Mutations in a minibinder against a DinB-like domain-containing protein

The target, a DinB-like domain-containing protein: MEYWMQGPLPGIPALVQPVAHVLKQLQKEVHECMVDFPENLLYERPFGRASVGFHLLHIGGVIDRMFTYAEGKMLNDRQFRELEEEKLHSKSLEELLRHLDDTIGSALGKLSEVDQSTLTETRYLGRKRIPVTLMGLLFHSAEHGMRHLGQLIVTVSALKQQKHPPIPE

The starting binder, 65 residues long: MTAREKRRLENFLVFLDQIEYHLERLKKAKSEEERERIIEIIYMLIERYVTFGPDDPDMAYSLYE

In silico complex, binder last:
């Protein structure tokens, strides 16, 4: 049963429960997808597309960065380095999953403190300072994560099939 | 102009925007340690762009980050 069908998470304001539900679901499904994944394939790029390692780091990175903008802040040096590392990587699968778990835990804590009356207030996205709403940033963090989960699932399947291609008749 | 040529141009402009932002941070840096950190980020940005950036279908997303 998916999280959105299981009632409210404790301590999360009602209007941001959908974001919290998706973050929990995302965390669960990433871990399920990575069960028994061959770590030597972590940075393989099927068809020149993004690797499993990229998707894992990017999912957590976008959540972290969107919540930073939600607080009215700009990225710090660590976050800038992580943004560039998403495509350059050397982290282990264990490190990537731990980073994701920590990031989602932190995001859920921040959601518990959201003042619902501020959800339509303007925030500024990125270096370009694009005007968006607080709710827009929170929603995007979850929505974009699920988009990359979908790509992750396909990428895992593609990598496993490349190692064991069907034999033509 | 082909779709690949358009992507490569757009990705280059995103790259230049990223460089410009960090150059402005360098102008404002107040310590040698801060300058060194910003310079390291710039080197990483260049390495990523040269390695993957020109044809990266997802680079335009980084305009938002």
């Amino acid at each position: 049963m998916e999280y959105w069908m299981q009632g409210p998470l404790p301590g999360i304001p009602a209007l941001v429960q959908p974001v919290a539900h998706v973050l929990k679901q995302l965390q669960k499904e990433v871990h399920e997808c990575m069960v028994d994944f061959p770590e030597n394939l972590l940075y393989e790029r099927p068809f020149g597309r993004a690797s499993v390692g990229f998707h894992l780091l990017h999912i957590g990175g976008v959540i972290d960065r969107m919540f930073t903008y939600a607080e009215g802040k700009m990225l710090n040096d660590r976050q800038f380095r992580e943004l560039e590392e998403e495509k350059l990587h050397s982290k282990s699968l264990e490190e990537l999953l731990r980073h994701l778990d920590d990031t989602i835990g932190s995001a859920l804590g921040k959601l518990s403190e959201v003042d619902q009356s501020t959800l339509t207030e303007t925030r500024y996205l990125g270096r370009k300072r694009i005007p968006v709403t607080l709710m827009g940033l929170l929603f995007h963090s979850a929505e974009h994560g699920m988009r990359h989960l979908g790509q992750l699932i396909v990428t895992v399947s593609a990598l496993k099939q490349q190692k064991h291609p069907p034999i033509p008749e | 102009m082909t779709a690949r040529e358009k992507r490569r141009l757009e990705n280059f402009l995103v790259f230049l925007d990223q460089i410009e932002y960090h150059l402005e941070r360098l102008k404002k840096a107040k310590s040698e340690e801060e300058r060194e950190r910003i310079i390291e980020i710039i080197y990483m940005l260049i390495e990523r762009y040269v390695t993957f950036g020109p044809d990266d279908p997802d680079m335009a997303y980084s305009l938002y980050e």

Binder helices 1 and 2 lie against a charged helical stretch of the target from D77 to L88, which also offers the aromatic ring of F80. Helix 1 reaches target loop residues R127 and K128, while helix 3 and the tail extend to target H58, R65, H140 and H144. The structures and binding outcomes described here are all computed predictions, not measurements.

Trial 1. Binder K27, in helix 1, has no consistent contact with the target. Is K27→A favourable or unfavourable for binding?

Result: Predicted to be unfavourable, with no reliable placement on the target. The contacts do not explain this loss.

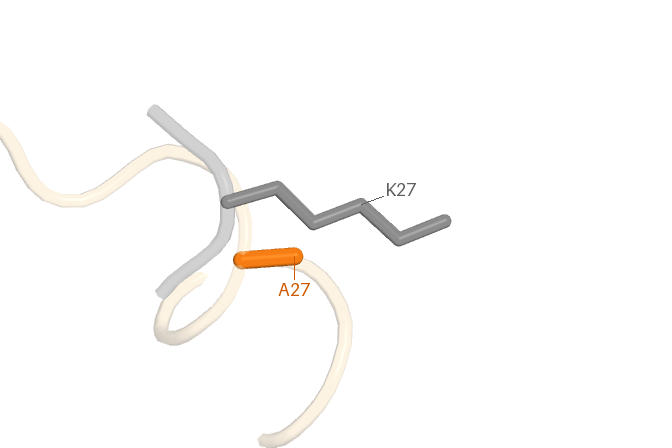
K27→A, with the old side chain gray and the new one orange; target residues, blue in close-ups, are too distant to appear here. The close-ups each come from a single predicted structure, whose polar contacts are dashed; the description keeps to bonds found in a majority of the models.

Trial 2. In helix 2, binder L45 touches target E84, and binder F52 touches target R45, K87 and L88. Binder Y61, in helix 3, meets the three target histidines, and the binder's terminal E65 meets target R65, Y69 and L83. How does combining L45→I, F52→Y, Y61→D and E65→F compare with the starting design?

Result: It probably underperforms by a wide margin, and its position is uncertain. Losing the ring at 61 or the salt bridge at 65 may matter, but no mutation is isolated.

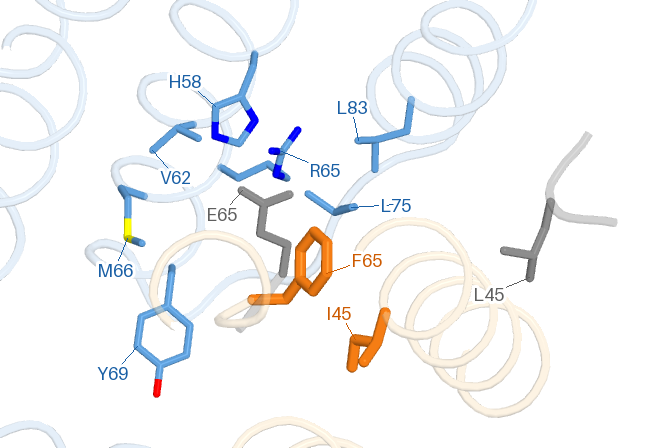
E65→F and L45→I, with target residues including R65, Y69 and L83.

Trial 3. Binder Y21, in helix 1, rests against target F80 and R127. Is Y21→D expected to keep, gain or lose binding?

Result: Likely to lose a great deal, with no dependable bound structure. Aspartate is presumably too short and polar to replace the ring's packing.

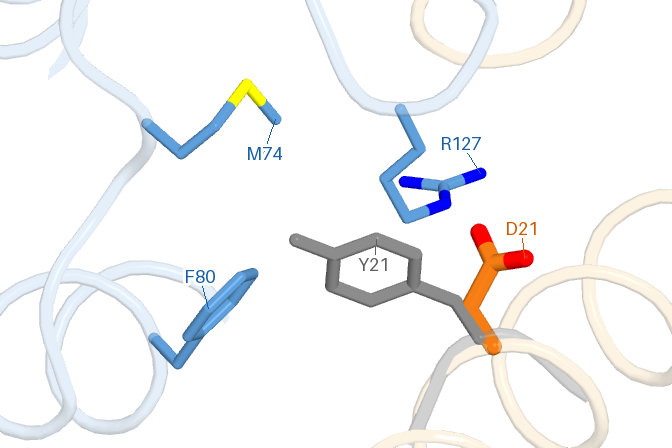
Y21→D, overlaid on the earlier pose, with target M74, F80 and R127.

Trial 4. Binder R25, in helix 1, forms a salt bridge with target D77 and leans on target F80. Is R25→I worth pursuing?

Result: No, predicted binding is far worse, and the docking is unresolved. Isoleucine offers a nonpolar surface but lacks the reach and positive charge that this spot seems to need.

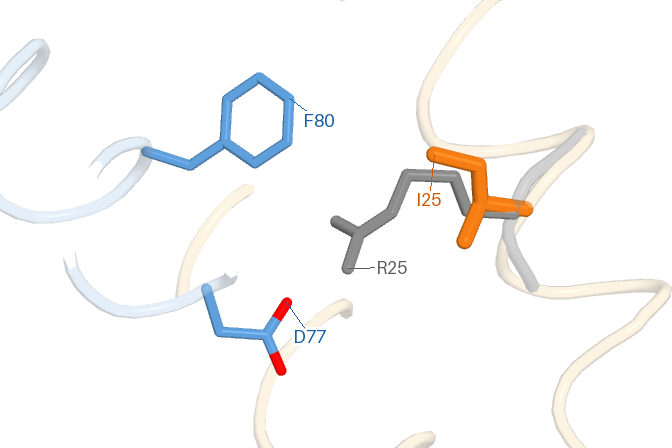
R25→I, overlaid on the earlier pose, with target D77 and F80.

Trial 5. Binder R48, in helix 2, pairs with the charge of target E84 and lies along target K87 and L88. Does R48→W reduce the binder's hold?

Result: Yes, the modelled hold is greatly reduced, and no convincing complex forms. Tryptophan cannot make the salt bridge, and its rigid ring may fit poorly.

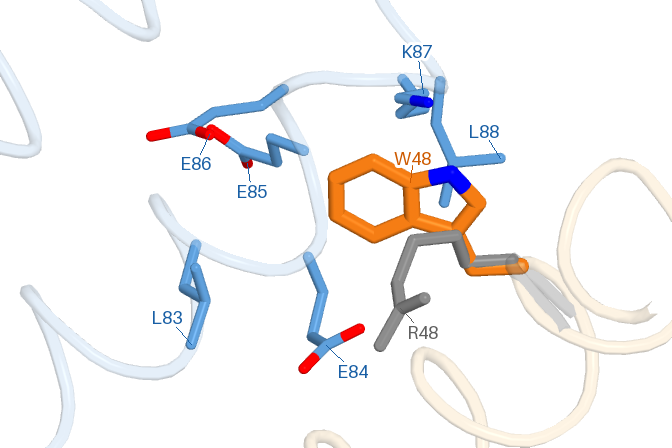
R48→W, overlaid on the earlier pose, with target L83 through L88.

Trial 6. Binder M44, in helix 2, touches target R81, E84 and E85. Is M44→L favourable or unfavourable?

Result: Predicted to be favourable, making this the best design so far. Leucine keeps target R81 and E85 but gives up E84. Being less flexible than methionine and well suited to helices, it may settle more readily against the nonpolar stems of those side chains. L44 is carried forward.

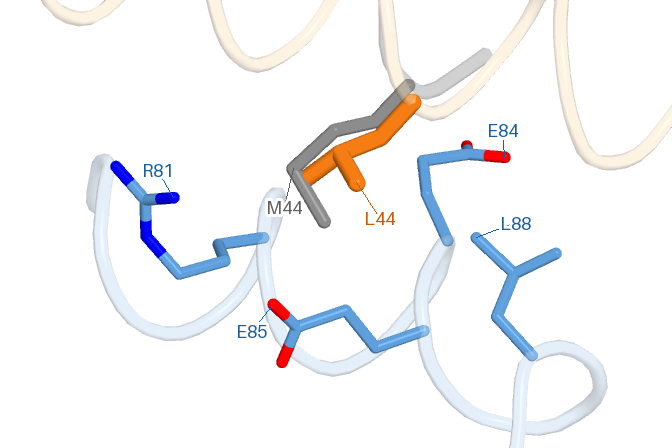
M44→L with target R81, E84, E85 and L88.

Trial 7. Binder F52, in helix 2, now rests on target R45 and K87. How does F52→K compare with the best design so far?

Result: It probably underperforms. Lysine only grazes target R45, and packing is lost between binder E47 and target L88 and between binder Y61 and target H140. A positive charge plausibly suits this basic patch less than a neutral ring does.

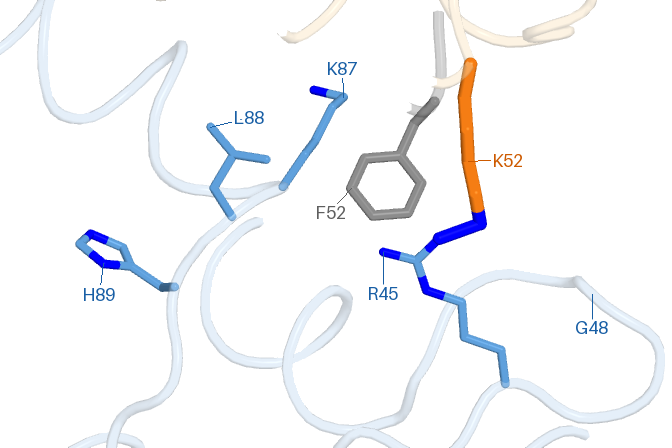
F52→K with target residues including R45, K87 and L88.

Trial 8. In helix 2, binder I38 brushes target D77, binder I41 sits against target D77, F80 and R81, and binder R48 meets target E84 and K87. In helix 3, binder Y64 touches target I130. Do I38→R, I41→H, R48→Q and Y64→M together keep, gain or lose binding?

Result: Likely to lose binding heavily, with no trustworthy placement. Poorer nonpolar packing and a missing salt bridge could both contribute.

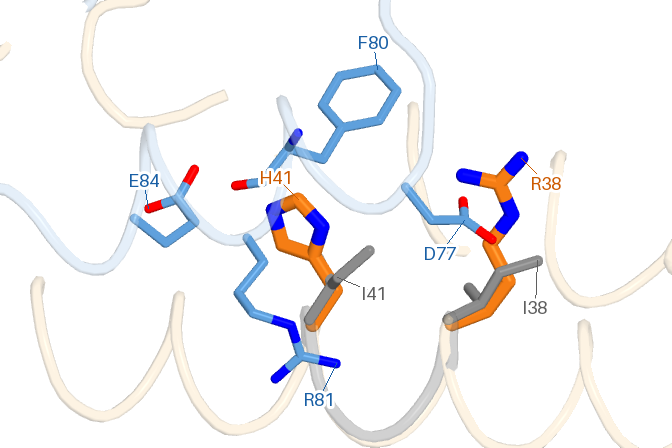
I41→H and I38→R, overlaid on the earlier pose, with target D77, F80, R81 and E84.

Trial 9. Binder H22, in helix 1, lies against target F80. Is H22→V worth pursuing?

Result: No, it is expected to bind far worse, and its position cannot be pinned down. Valine is shorter and has no ring, so it may cover target F80 poorly.

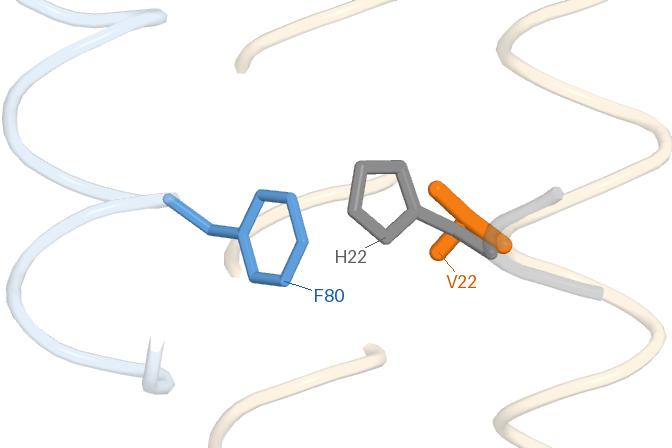
H22→V, overlaid on the earlier pose, with target F80.

Trial 10. Binder D17, in helix 1, forms salt bridges with target R127 and K128. Does D17→A loosen the hold?

Result: Yes, the predicted hold falls sharply, leaving the complex ill defined. The likely cause is that alanine gives this basic loop no charge partner.

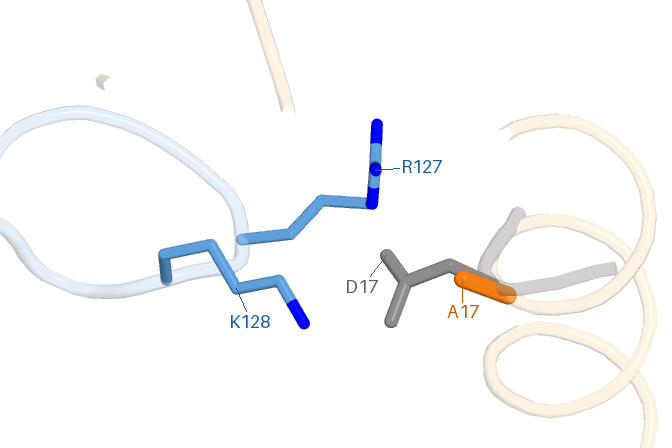
D17→A, overlaid on the earlier pose, with target R127 and K128.

Trial 11. Binder R48 bridges to target E84 and touches target K87. Is R48→V favourable or unfavourable?

Result: Neither; it looks neutral in the prediction, and R48 stays. The binder sits differently, with valine against target P46, F47 and R49. That alternative fit may offset the lost salt bridge, so it does not show that valine can do arginine's job.

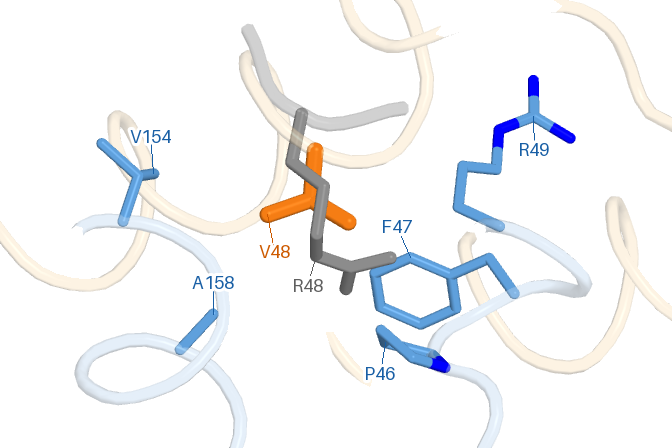
R48→V, with the binders superimposed, near target P46, F47 and R49.

Trial 12. The ring of binder Y21 contacts target F80 and R127. How does Y21→R compare with the best design so far?

Result: It probably underperforms badly, with no clear docking position. Arginine may repel target R127, but aspartate also fares poorly here, so loss of the neutral ring is the simpler inference.

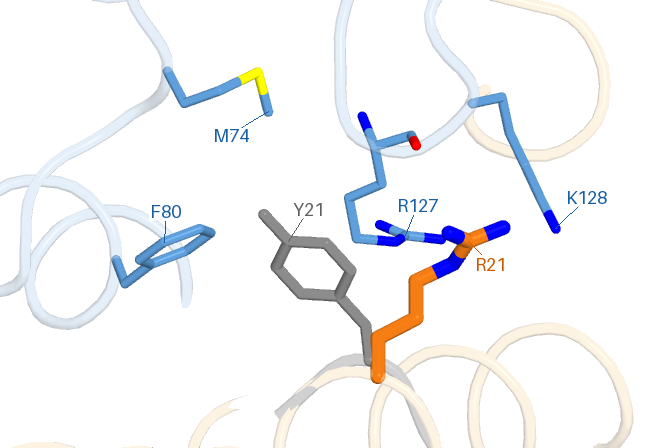
Y21→R, overlaid on the earlier pose, with target M74, F80, R127 and K128.

Trial 13. In helix 1, binder D17 pairs with target R127 and K128, and binder Q18 grazes target E84 and R127. In helix 2, binder L45 and E47 touch target E84 and L88 respectively. Do D17→E, Q18→K, L45→T and E47→Y together keep, gain or lose binding?

Result: Likely to gain binding, and all four are carried forward. Binder E17 touches target R127 and K128, bridging to R127. Binder K18 forms a salt bridge with target E84, though it lies near the like charge of target R127. Binder T45 and Y47 keep their predecessors' partners.

Elsewhere, binder P57 and D58 engage target R49, and D58 hydrogen-bonds to the backbone of target A50, while binder Y61 loses its packing against target H140. The added charge pairs may explain the gain, but no single mutation can be credited.

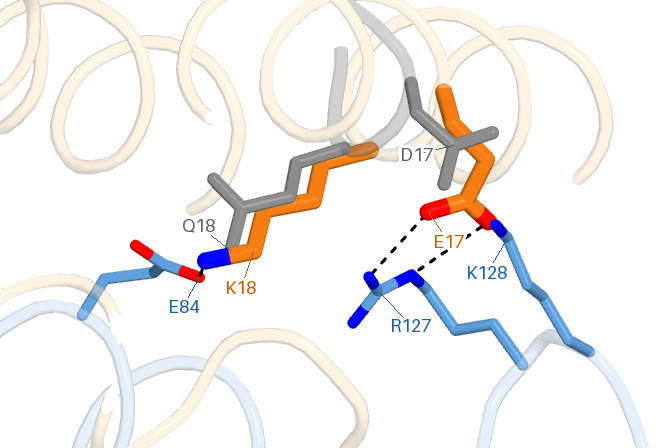
D17→E and Q18→K with target E84, R127 and K128.

Trial 14. Binder Y47, in helix 2, lies against target L88. Is Y47→E, a return to the starting residue, worth pursuing?

Result: Yes, predicted binding is far better, and this becomes the best design so far. Glutamate still touches target L88. Binder E17 switches its salt bridge from target R127 to K128, binder H22 gains a hydrogen bond to target R127, and binder R48 gains contact with target K87, while binder P57 eases away from target R49.

The local contact does not explain the gain, though these distant adjustments might. The previous improvement thus appears to come from among the other three mutations.

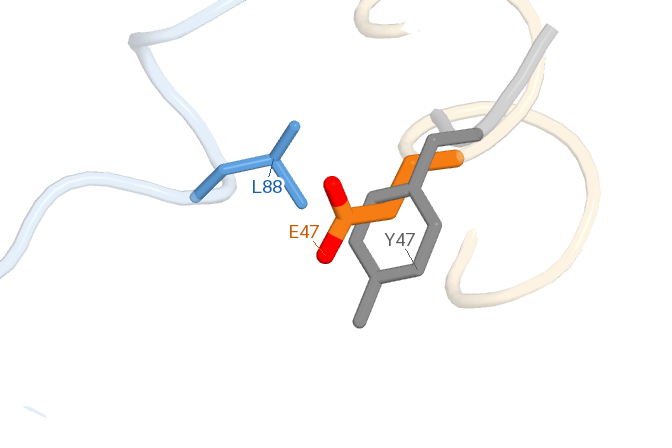
Y47→E with target L88.

Trial 15. Binder loop residue P57 skims target R49. In helix 3, binder Y61 meets target H58, H140 and H144, and binder L63 meets target R127 and K128. Binder E65 contacts target R65, Y69 and L83. Does combining P57→G, Y61→D, L63→Y and E65→F reduce the hold?

Result: Yes, the computed hold is much weaker, and the binder shifts. Binder G57 still skims target R49, binder D61 only brushes target L83, and binder Y63 has no lasting partner. Binder F65 moves to target F80 and R127, while binder H22, S62 and Y64 lose contacts with target R127 or K128. The C-terminal anchoring seems disrupted. Trial 2 shares Y61→D and E65→F, but neither is tested alone.

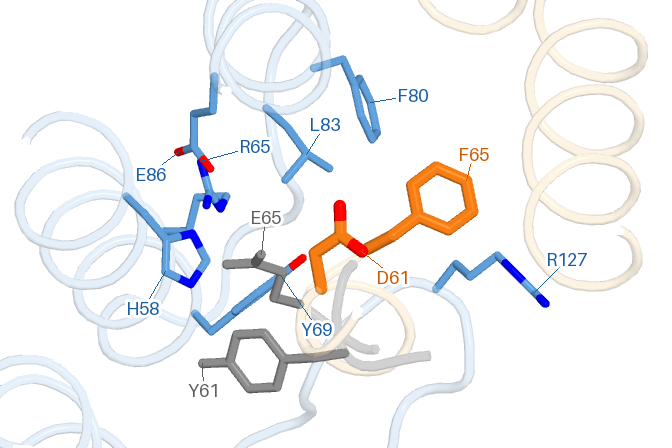
E65→F and Y61→D with target residues including H58, R65, F80, L83 and R127.

Trial 16. Binder R48 now bridges to target E84, hydrogen-bonds to the backbone of target L83 and lies along target K87 and L88. Is R48→M favourable or unfavourable?

Result: Predicted to be strongly unfavourable, with no credible bound arrangement. Methionine is long and flexible but cannot reproduce those polar bonds. Taken with tryptophan and valine, this suggests that the original pose depends on arginine's charged tip.

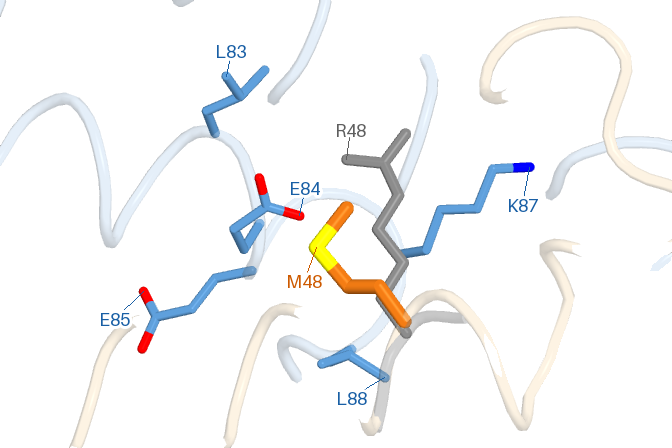
R48→M, overlaid on the earlier pose, with target residues including L83, E84, K87 and L88.

Trial 17. Binder E17 pairs with target K128, and binder I41 sits against target D77, F80 and R81. In the loop, binder D56 pairs with target K87, and binder P57 grazes target R49. How does combining E17→F, I41→V, D56→F and P57→A compare with the best design so far?

Result: It probably underperforms severely, and its placement is uncertain. Removing two salt bridges is a plausible cause, though the four effects cannot be separated.

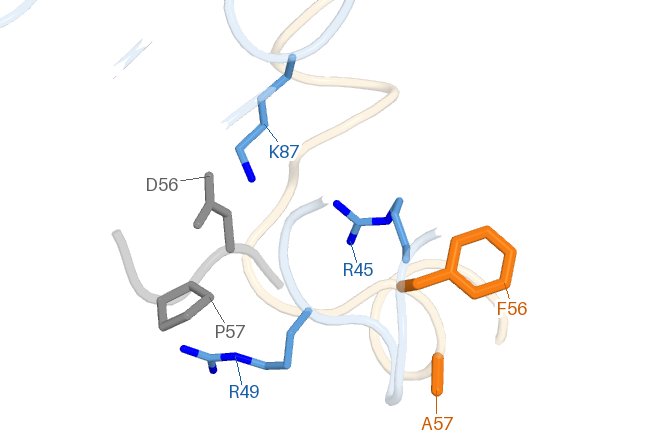
D56→F and P57→A, overlaid on the earlier pose, with target R45, R49 and K87.

The best design overall comes from trial 14 and carries D17→E, Q18→K, M44→L and L45→T. Its interface is confidently modelled, and it is predicted to bind far better than the start.

Its sequence: MTAREKRRLENFLVFLEKIEYHLERLKKAKSEEERERIIEIIYLTIERYVTFGPDDPDMAYSLYE

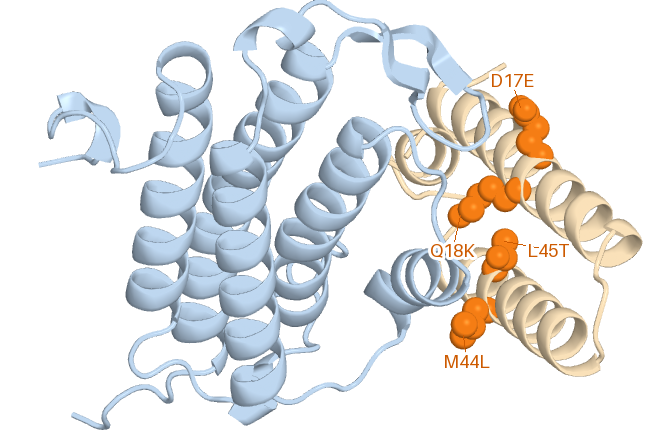
The whole final complex, with the target pale blue, the binder pale orange and the side chains that differ from the start as orange spheres.

For this target, the predictions favour matched charges around a well-covered target F80. On the binder, that means a ring at 21, histidine at 22, arginine at 25 for target D77, an acid at 17 for target R127 or K128, and arginine at 48 for target E84. They also prefer leucine to methionine at binder position 44, glutamate to tyrosine at 47, and phenylalanine to lysine at 52.

Support for binder K18, I41, T45, D56, Y61 and E65 is less direct, resting on contacts and grouped mutations. The predictions argue against stripping out salt bridges, replacing interface rings with charged or small side chains, and assuming that a residue without target contacts, such as binder K27, is free to change.